The target is a helix-turn-helix domain-containing protein from an unclassified Polaromonas.

Target sequence: MSTLWVYQRIGMQHRKKAENFETLGKRLGQVIAKQRKARGLTQDDLAGLVEVDPVTVSRFERGTSVPSLQRLFVVAQALEVSVGELLAETSPLPGDSAPRLATLLKGLRTTDQQLLMDIAELLQKR

Starting nanobody, numbered sequentially along the chain: QVQLVETGGGLVQPGGSLRLSCTASGFTLSERNTTWYRQAPGKQRELVAVIFRIGGSTNYTDSVRGRFTISRDNTKNMVYLQMNSLKPEDTAVYYCNVRPNKSWGQGTQVTVSS

The predicted pose of the binder on its target:
Amino acid sequence: MSTLWVYQRIGMQHRKKAENFETLGKRLGQVIAKQRKARGLTQDDLAGLVEVDPVTVSRFERGTSVPSLQRLFVVAQALEVSVGELLAETSPLPGDSAPRLATLLKGLRTTDQQLLMDIAELLQKR
Amino acid sequence: QVQLVETGGGLVQPGGSLRLSCTASGFTLSERNTTWYRQAPGKQRELVAVIFRIGGSTNYTDSVRGRFTISRDNTKNMVYLQMNSLKPEDTAVYYCNVRPNKSWGQGTQVTVSS
């Protein structure tokens, strides 16, 4: 079985799910709301920081409007996180373990991270 | 314990200038977004300016854009609000704030009158 066939199938699954605008927008909006609340900001506060109307922030957080890339950068600045952090939590692949595992690893000590990597390598050889 | 103290307010004529200072103890201001808010009598507190932690860029409410400048001095752990071309509608108590601090200090009074 060719490795090209496997890559094509994985790409098709990823493309299908990533192309659902409403699902992606809702996930991004949930991440924005979570980070906003963690910073103690109201929607009005965030709107002022990003230079949009407060109703626009509500639409971003509900996923009925998706911020442009430029707007997302300002949102990330206002929330004191990187764009990468926002997007990592927004991951488009339901059931994909890689983004979730990366998040869990960030909370572990270096020795525990290495242990998990060693276990993964052993399991690969089985 | 995180504390923020505002200073530099006063009475000034229209067209005048003031520089407000925000000092912090218990943390480093460059590690947080720092915002200036103001509250005029009988009005809600409103955002005036922000200096962002990441990148150090700034933003302003429309009514002060071009007249006010927010800046940060990391060596003194201070944030400033330079207010030029002051107008009577700028009269308010000015507060600096970082998040997620929900406590407001006493602020500093700015009065612009002829």

All structures and binding effects here are computed predictions that only experiments could confirm.

## Step 1: Position 100

What does Pro100→Trp do in the binder's CDR3 loop? It is predicted to diminish binding, so the starting design remains the reference, the best design so far. The edit trades a compact, rigid ring for a bulky aromatic one. Neither version has a reliable placement on the target, so no contact explains the result.

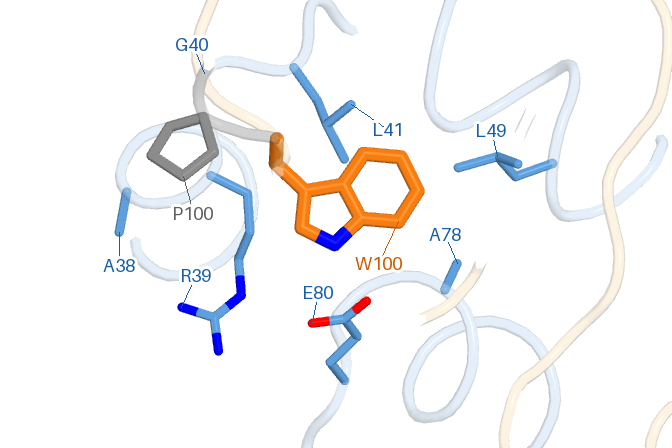
Pro100→Trp is shown with target residues including Arg39, Gly40 and Leu41, with the old side chain gray, the new one orange and the target's residues blue. These views use one predicted model apiece and draw its polar contacts as dashes; the text counts only contacts that most of the models share.

## Step 2: Positions 50, 57 and 59

How does the binder fare with Val50→Ile/Ser57→Ala/Asn59→His in CDR2? It is predicted to bind more weakly, and the edits are dropped. They enlarge a hydrophobic side chain, remove a hydroxyl and add an imidazole ring, but the docking stays uncertain and their effects cannot be separated.

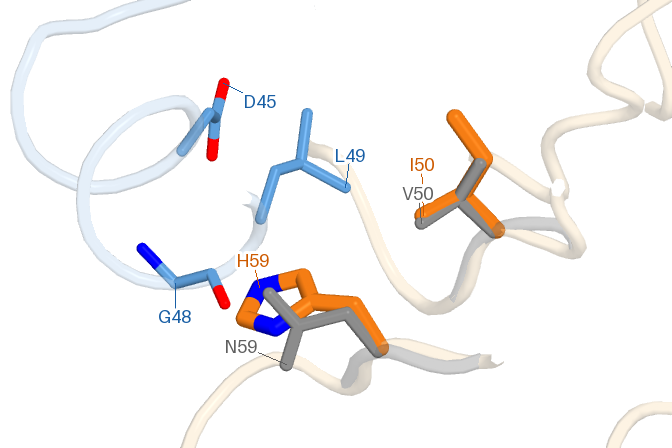
Val50→Ile and Asn59→His appear with target Asp45, Gly48 and Leu49.

## Step 3: Position 52

What follows from Phe52→Leu in CDR2? The modelled interface deteriorates, and Phe52 stays. Leucine keeps the hydrophobic character but gives up the broad, flat ring. With no dependable pose for either version, the cause remains open.

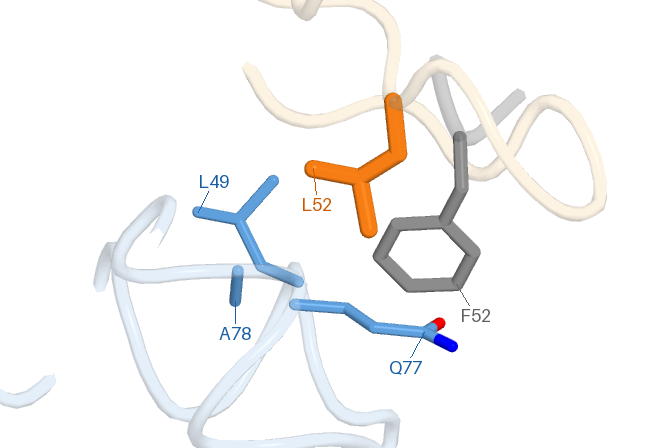
Phe52→Leu is drawn with target Leu49, Gln77 and Ala78.

## Step 4: Positions 33 and 99

What is the effect of Asn33→Gln/Arg99→Tyr? The pair is predicted to diminish binding and is set aside. One edit lengthens an amide side chain in CDR1, and the other replaces a positive charge in CDR3 with an aromatic ring. There are still no trustworthy contacts to interpret.

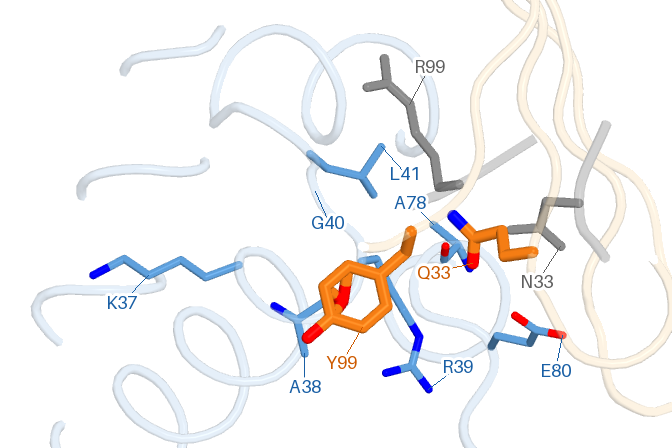
Asn33→Gln and Arg99→Tyr are shown with target residues including Arg39, Leu41, Ala78 and Glu80.

## Step 5: Position 32

How does Arg32→Tyr in CDR1 affect the design? The variant is predicted to bind more weakly, so Arg32 is retained. Tyrosine removes a positive charge, but neither design docks convincingly enough to show whether that matters.

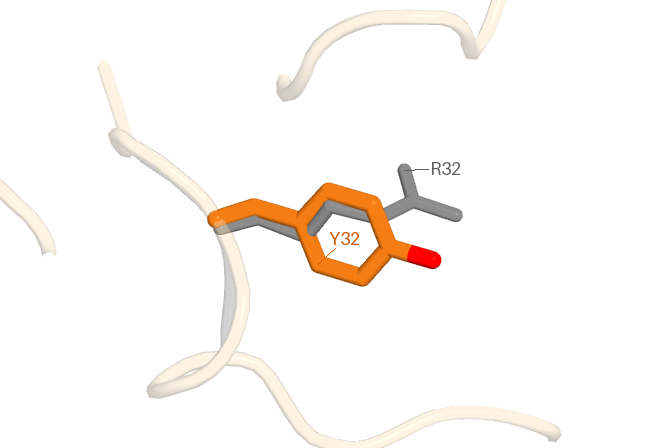
Arg32→Tyr is shown with no target residue close enough to be drawn.

## Step 6: Positions 33, 35 and 54

What happens with Asn33→Arg/Thr35→Tyr/Ile54→Asp? The modelled interface deteriorates, and the starting design is still the reference. CDR1 receives larger side chains and a positive charge, while CDR2 swaps a hydrophobic residue for an acid. The placement remains unresolved, leaving no structural explanation.

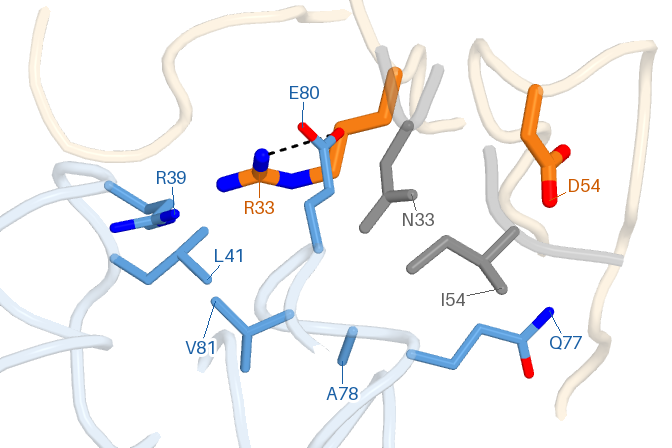
Asn33→Arg and Ile54→Asp appear with target residues including Arg39, Gln77 and Glu80.

## Step 7: Positions 35, 59 and 101

What comes of Thr35→Met/Asn59→Pro/Asn101→Ser, one edit in each CDR? The modelled interface improves, and this design becomes the reference.

The binder now has a well-defined pose. Its Met35 rests against target Leu49 and its Pro59 against target Glu51, while Ser101 has no consistent partner. Methionine's long, flexible, nonpolar side chain plausibly suits the leucine, and proline may stiffen CDR2. Because the edits arrive together, none can take the credit alone.

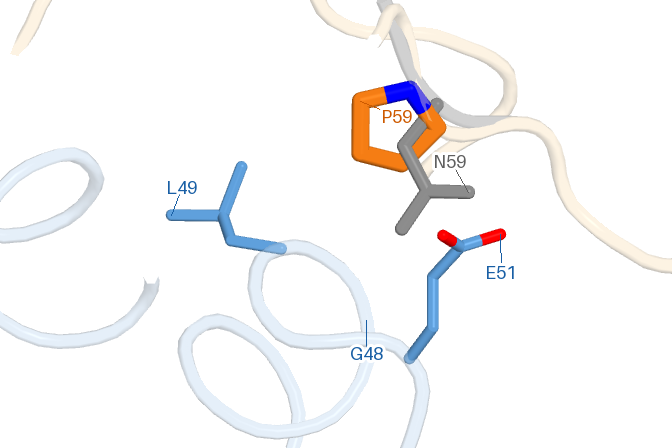
Asn59→Pro is drawn with target Gly48, Leu49 and Glu51.

## Step 8: Positions 32 and 52

How does the binder respond to Arg32→His/Phe52→Leu? It is predicted to bind far more weakly, and both edits are discarded.

In the reference, binder Arg32 forms a salt bridge with target Glu80, despite lying near the like-charged target Arg39. Binder Phe52 lies against target Leu49, Gln77 and Ala78. The variant has no reliable pose. Histidine is shorter than arginine and mostly neutral, and leucine covers less surface than phenylalanine, so either edit could be responsible.

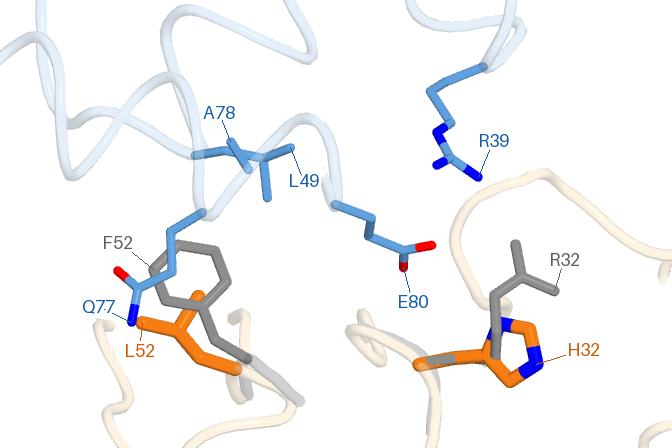
Arg32→His and Phe52→Leu are shown with target Arg39, Leu49, Gln77, Ala78 and Glu80.

## Step 9: Position 100

What does Pro100→Met do in CDR3? The modelled interface deteriorates sharply, so proline stays. In the reference, Pro100 sits against target Arg39, whereas with methionine the docking becomes uncertain. Both side chains are nonpolar, which suggests that proline's compact shape or its restraint on the backbone is what counts.

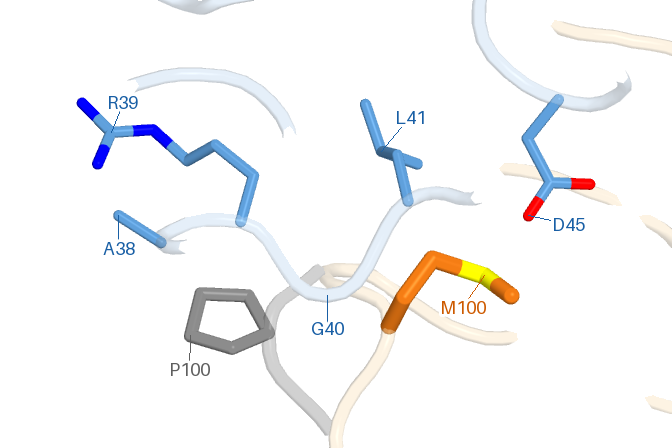
Pro100→Met appears with target Ala38, Arg39, Gly40, Leu41 and Asp45.

## Step 10: Position 32

What is the result of Arg32→Lys? This edit is predicted to diminish binding greatly and is not kept. The reference has the salt bridge from binder Arg32 to target Glu80, but the variant cannot be placed with confidence. Since lysine is also positive, charge alone seems insufficient. Arginine's longer reach and its flat guanidinium group, which can engage both oxygens of a carboxylate, may be needed.

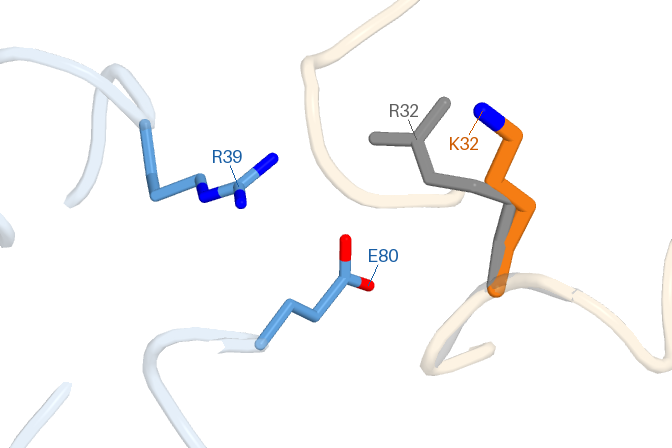
Arg32→Lys is drawn with target Arg39 and Glu80.

## Step 11: Positions 35, 59 and 99

Where does Met35→Thr/Pro59→Asn/Arg99→Pro lead? The design is predicted to bind more weakly, and the reference is unchanged.

Thr35 only grazes target Leu49, where methionine packed against it. Asn59 hydrogen-bonds to the Leu49 backbone in place of proline's contact with target Glu51. Binder Arg99 had a hydrogen bond to the target's Gly40 backbone, packing against Leu41 and a salt bridge with Asp45. Pro99 merely brushes target Leu41, Leu49 and Glu80.

Elsewhere, binder Ser57 gains a hydrogen bond to target Gln77, Pro100 meets target Gly40, and Arg32 is no longer close to target Arg39. However, binder Asp62 approaches the like-charged target Glu51. A defined pose survives without Met35 and Pro59, but the setback cannot be assigned to any one edit.

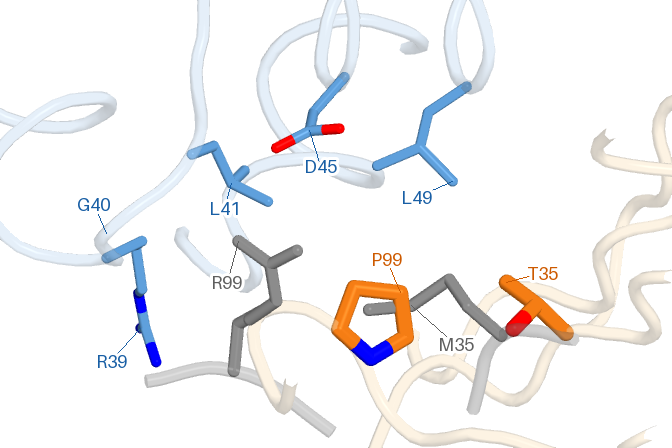
Met35→Thr and Arg99→Pro are shown with target Arg39, Gly40, Leu41, Asp45 and Leu49.

## Step 12: Positions 32, 52 and 56

What happens under Arg32→Gln/Phe52→Pro/Gly56→Phe? The modelled interface deteriorates severely, and the edits are left behind. Glutamine cannot form Arg32's salt bridge with target Glu80, and proline lacks the ring surface that Phe52 lays on target Leu49, Gln77 and Ala78. Phenylalanine adds bulk where Gly56 only skimmed target Gln77. Any of these could explain why the pose is no longer clear.

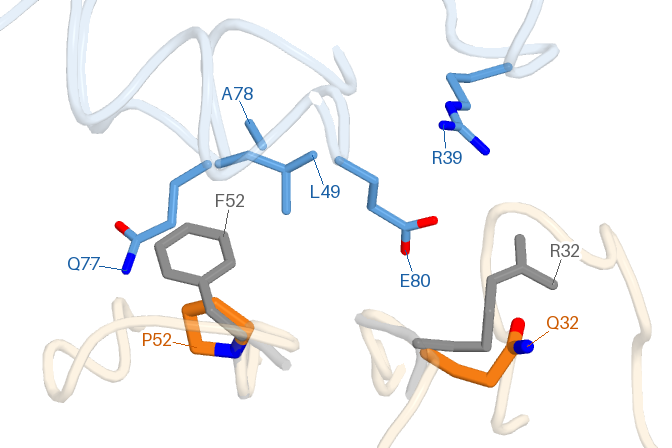
Arg32→Gln and Phe52→Pro appear with target Arg39, Leu49, Gln77, Ala78 and Glu80.

## Step 13: Positions 35, 52 and 54

How does Met35→Leu/Phe52→Trp/Ile54→Arg turn out? The variant is predicted to bind much more weakly and is dropped. In the reference, binder Met35 and Phe52 both press on target Leu49, and the backbone of Ile54 hydrogen-bonds to target Gln77. No dependable pose remains after the edits. A branched leucine and a larger tryptophan may fit poorly around Leu49, though the new charge at position 54 could also contribute.

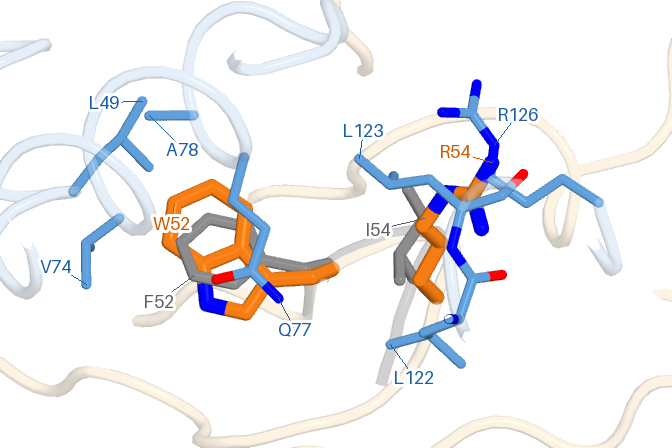
Phe52→Trp and Ile54→Arg are drawn with target residues including Leu49, Val74, Gln77 and Arg126.

## Step 14: Position 52

What does Phe52→Ile do by itself? It is predicted to diminish binding strongly, so Phe52 is kept. The ring's packing against target Leu49, Gln77 and Ala78 gives way to an uncertain placement. Together with the leucine result in step 3, this suggests that the patch favors phenylalanine's flat shape over a smaller, branched hydrophobic group.

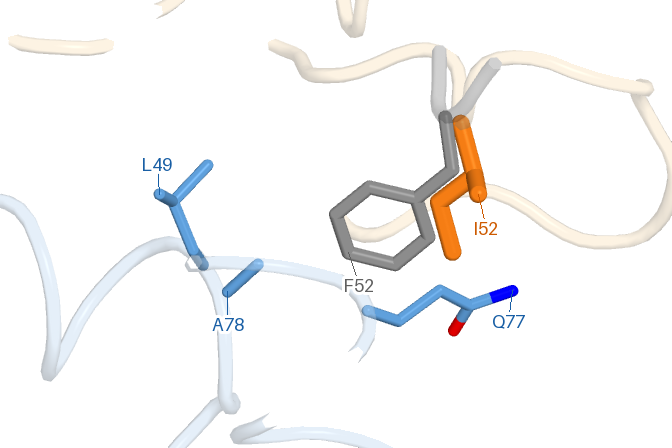
Phe52→Ile is shown with target Leu49, Gln77 and Ala78.

## Step 15: Position 99

What is the effect of Arg99→Asp in CDR3? It is predicted to boost binding greatly, and the variant becomes the reference.

The edit gives up arginine's contacts with target Gly40 and Leu41, along with its salt bridge to target Asp45. Asp99 makes only a glancing contact with target Arg39, and the gains appear at other positions. The binder's framework residue Tyr37 now packs against Asp45, Pro100 shifts from Arg39 to Gly40, and Ser101 forms a backbone-to-backbone hydrogen bond with Arg39.

Removing the long arginine may let these residues settle against the target, and a negative charge may be more welcome near Arg39. A salt bridge can evidently be worth less in the model than the arrangement that replaces it.

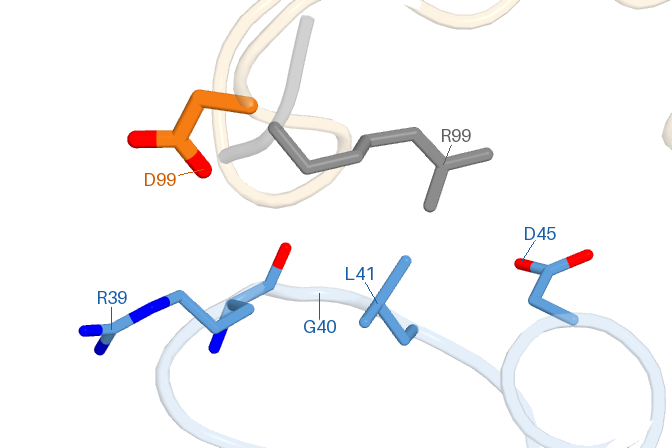
Arg99→Asp appears with target Arg39, Gly40, Leu41 and Asp45.

## Step 16: Positions 50 and 54

How does the design fare with Val50→Ala/Ile54→Thr in CDR2? It is predicted to bind more tightly, and both edits are carried into the new reference.

Val50 packed against target Leu49, which the smaller Ala50 hardly reaches. Ile54 bonded to target Gln77 through its backbone, whereas Thr54 can hydrogen-bond to it through a side-chain hydroxyl. That polar pairing may account for the gain, or alanine may leave more room around Leu49. Neither edit is tested alone.

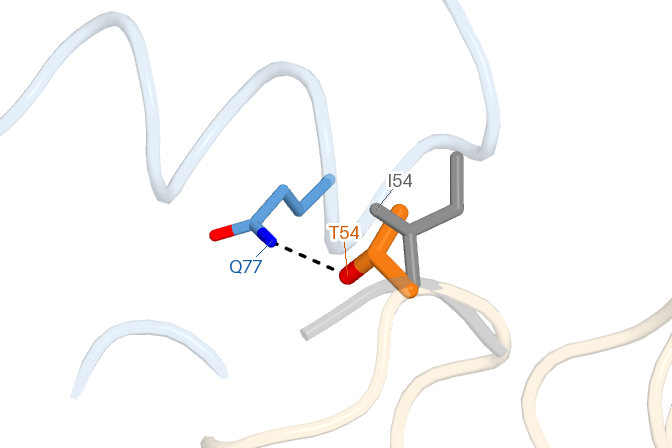
Ile54→Thr is drawn with target Gln77.

## Step 17: Positions 32 and 100

What follows from Arg32→Leu/Pro100→Gly? The modelled interface deteriorates markedly, and the reference stands. There, binder Arg32 both lies along target Glu80 and forms a salt bridge with it, while Pro100 rests on target Gly40 and Leu41. Leucine removes the charge, and glycine removes the ring and frees the backbone. Either change could underlie the loss of a defined pose.

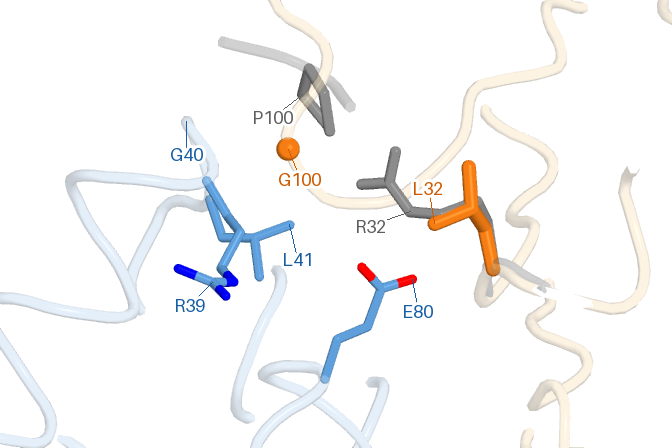
Arg32→Leu and Pro100→Gly are shown with target Arg39, Gly40, Leu41 and Glu80.

## Step 18: Positions 33 and 52

What comes of Asn33→Tyr/Phe52→Leu? The binder is predicted to bind far more weakly, so neither edit is adopted.

In the reference, binder Asn33 hydrogen-bonds to the backbone of target Gln77 and Ala78. It also packs against target Glu80 and bonds to it through its own backbone. Tyrosine may be too large for this niche, and the variant docks unreliably. Yet Phe52→Leu also removes the ring from target Leu49, Gln77 and Ala78, so tyrosine's share is unknown.

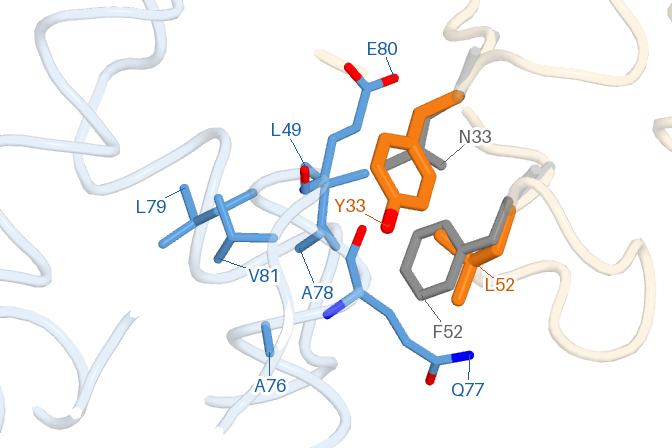
Asn33→Tyr and Phe52→Leu appear with target residues including Leu49, Gln77, Ala78 and Glu80.

## Step 19: Position 100

How does Pro100→Gln affect the binder? It is predicted to diminish binding substantially, and proline remains. The close fit of Pro100 against target Gly40 and Leu41 is replaced by an unresolved pose. Polar glutamine thus joins nonpolar methionine and aromatic tryptophan as an unfavorable single replacement, which points to proline's shape and rigidity.

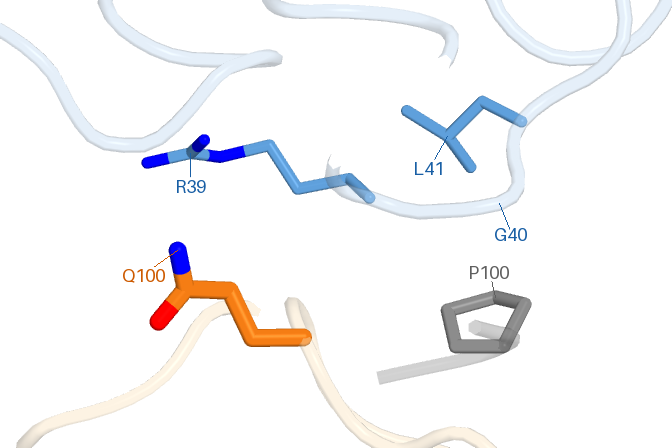
Pro100→Gln is drawn with target Arg39, Gly40 and Leu41.

## The resulting design

The best design overall comes from step 16 and carries Thr35→Met/Val50→Ala/Ile54→Thr/Asn59→Pro/Arg99→Asp/Asn101→Ser. It has a confidently modelled interface and is predicted to bind far more tightly than the starting nanobody.

Final sequence: QVQLVETGGGLVQPGGSLRLSCTASGFTLSERNTMWYRQAPGKQRELVAAIFRTGGSTPYTDSVRGRFTISRDNTKNMVYLQMNSLKPEDTAVYYCNVDPSKSWGQGTQVTVSS

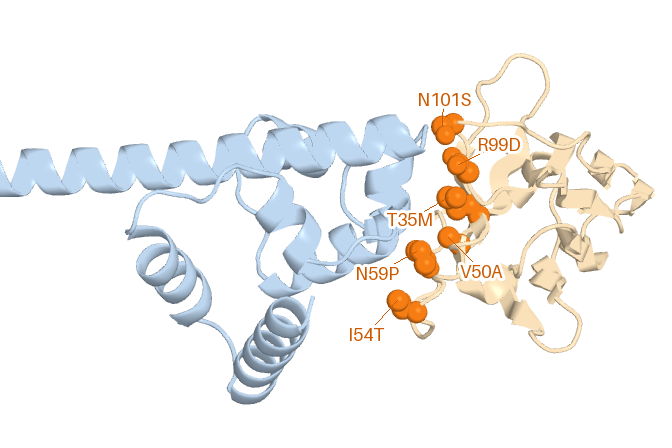
The whole final complex is shown with the target pale blue, the binder pale orange and the side chains that differ from the start as orange spheres.

## What this target wants from a binder

The predictions favor nonpolar cover for the target's helical residue Leu49, supplied by binder Met35, Leu47, Phe52 and Pro59. Phenylalanine at 52, which also spans target Gln77 and Ala78, has the clearest support.

Around target Gln77 to Glu80, they favor well-placed polar groups. Binder Arg32 pairs with Glu80, the small amide of Asn33 bonds to the Gln77 and Ala78 backbone, Arg53 bonds to the Glu80 backbone, and Thr54 bonds to Gln77.

Along target Ala38 to Leu41, they favor a compact CDR3, with aspartate at 99, a rigid Pro100 on Gly40 and Leu41, and Ser101 hydrogen-bonding to the Ala38 and Arg39 backbone. The framework contributes too, with binder Tyr37 bonding to target Asp45 and Arg65 forming a salt bridge with target Glu51.

The predictions argue against replacing Arg32, even with lysine, against branched aliphatic residues at 52, against giving up Pro100, and against keeping arginine at 99. Larger residues at 33 also fare poorly, though only ever alongside other edits. Likewise, the preferences at 35, 50, 54, 59 and 101 rest on combined edits and are less certain.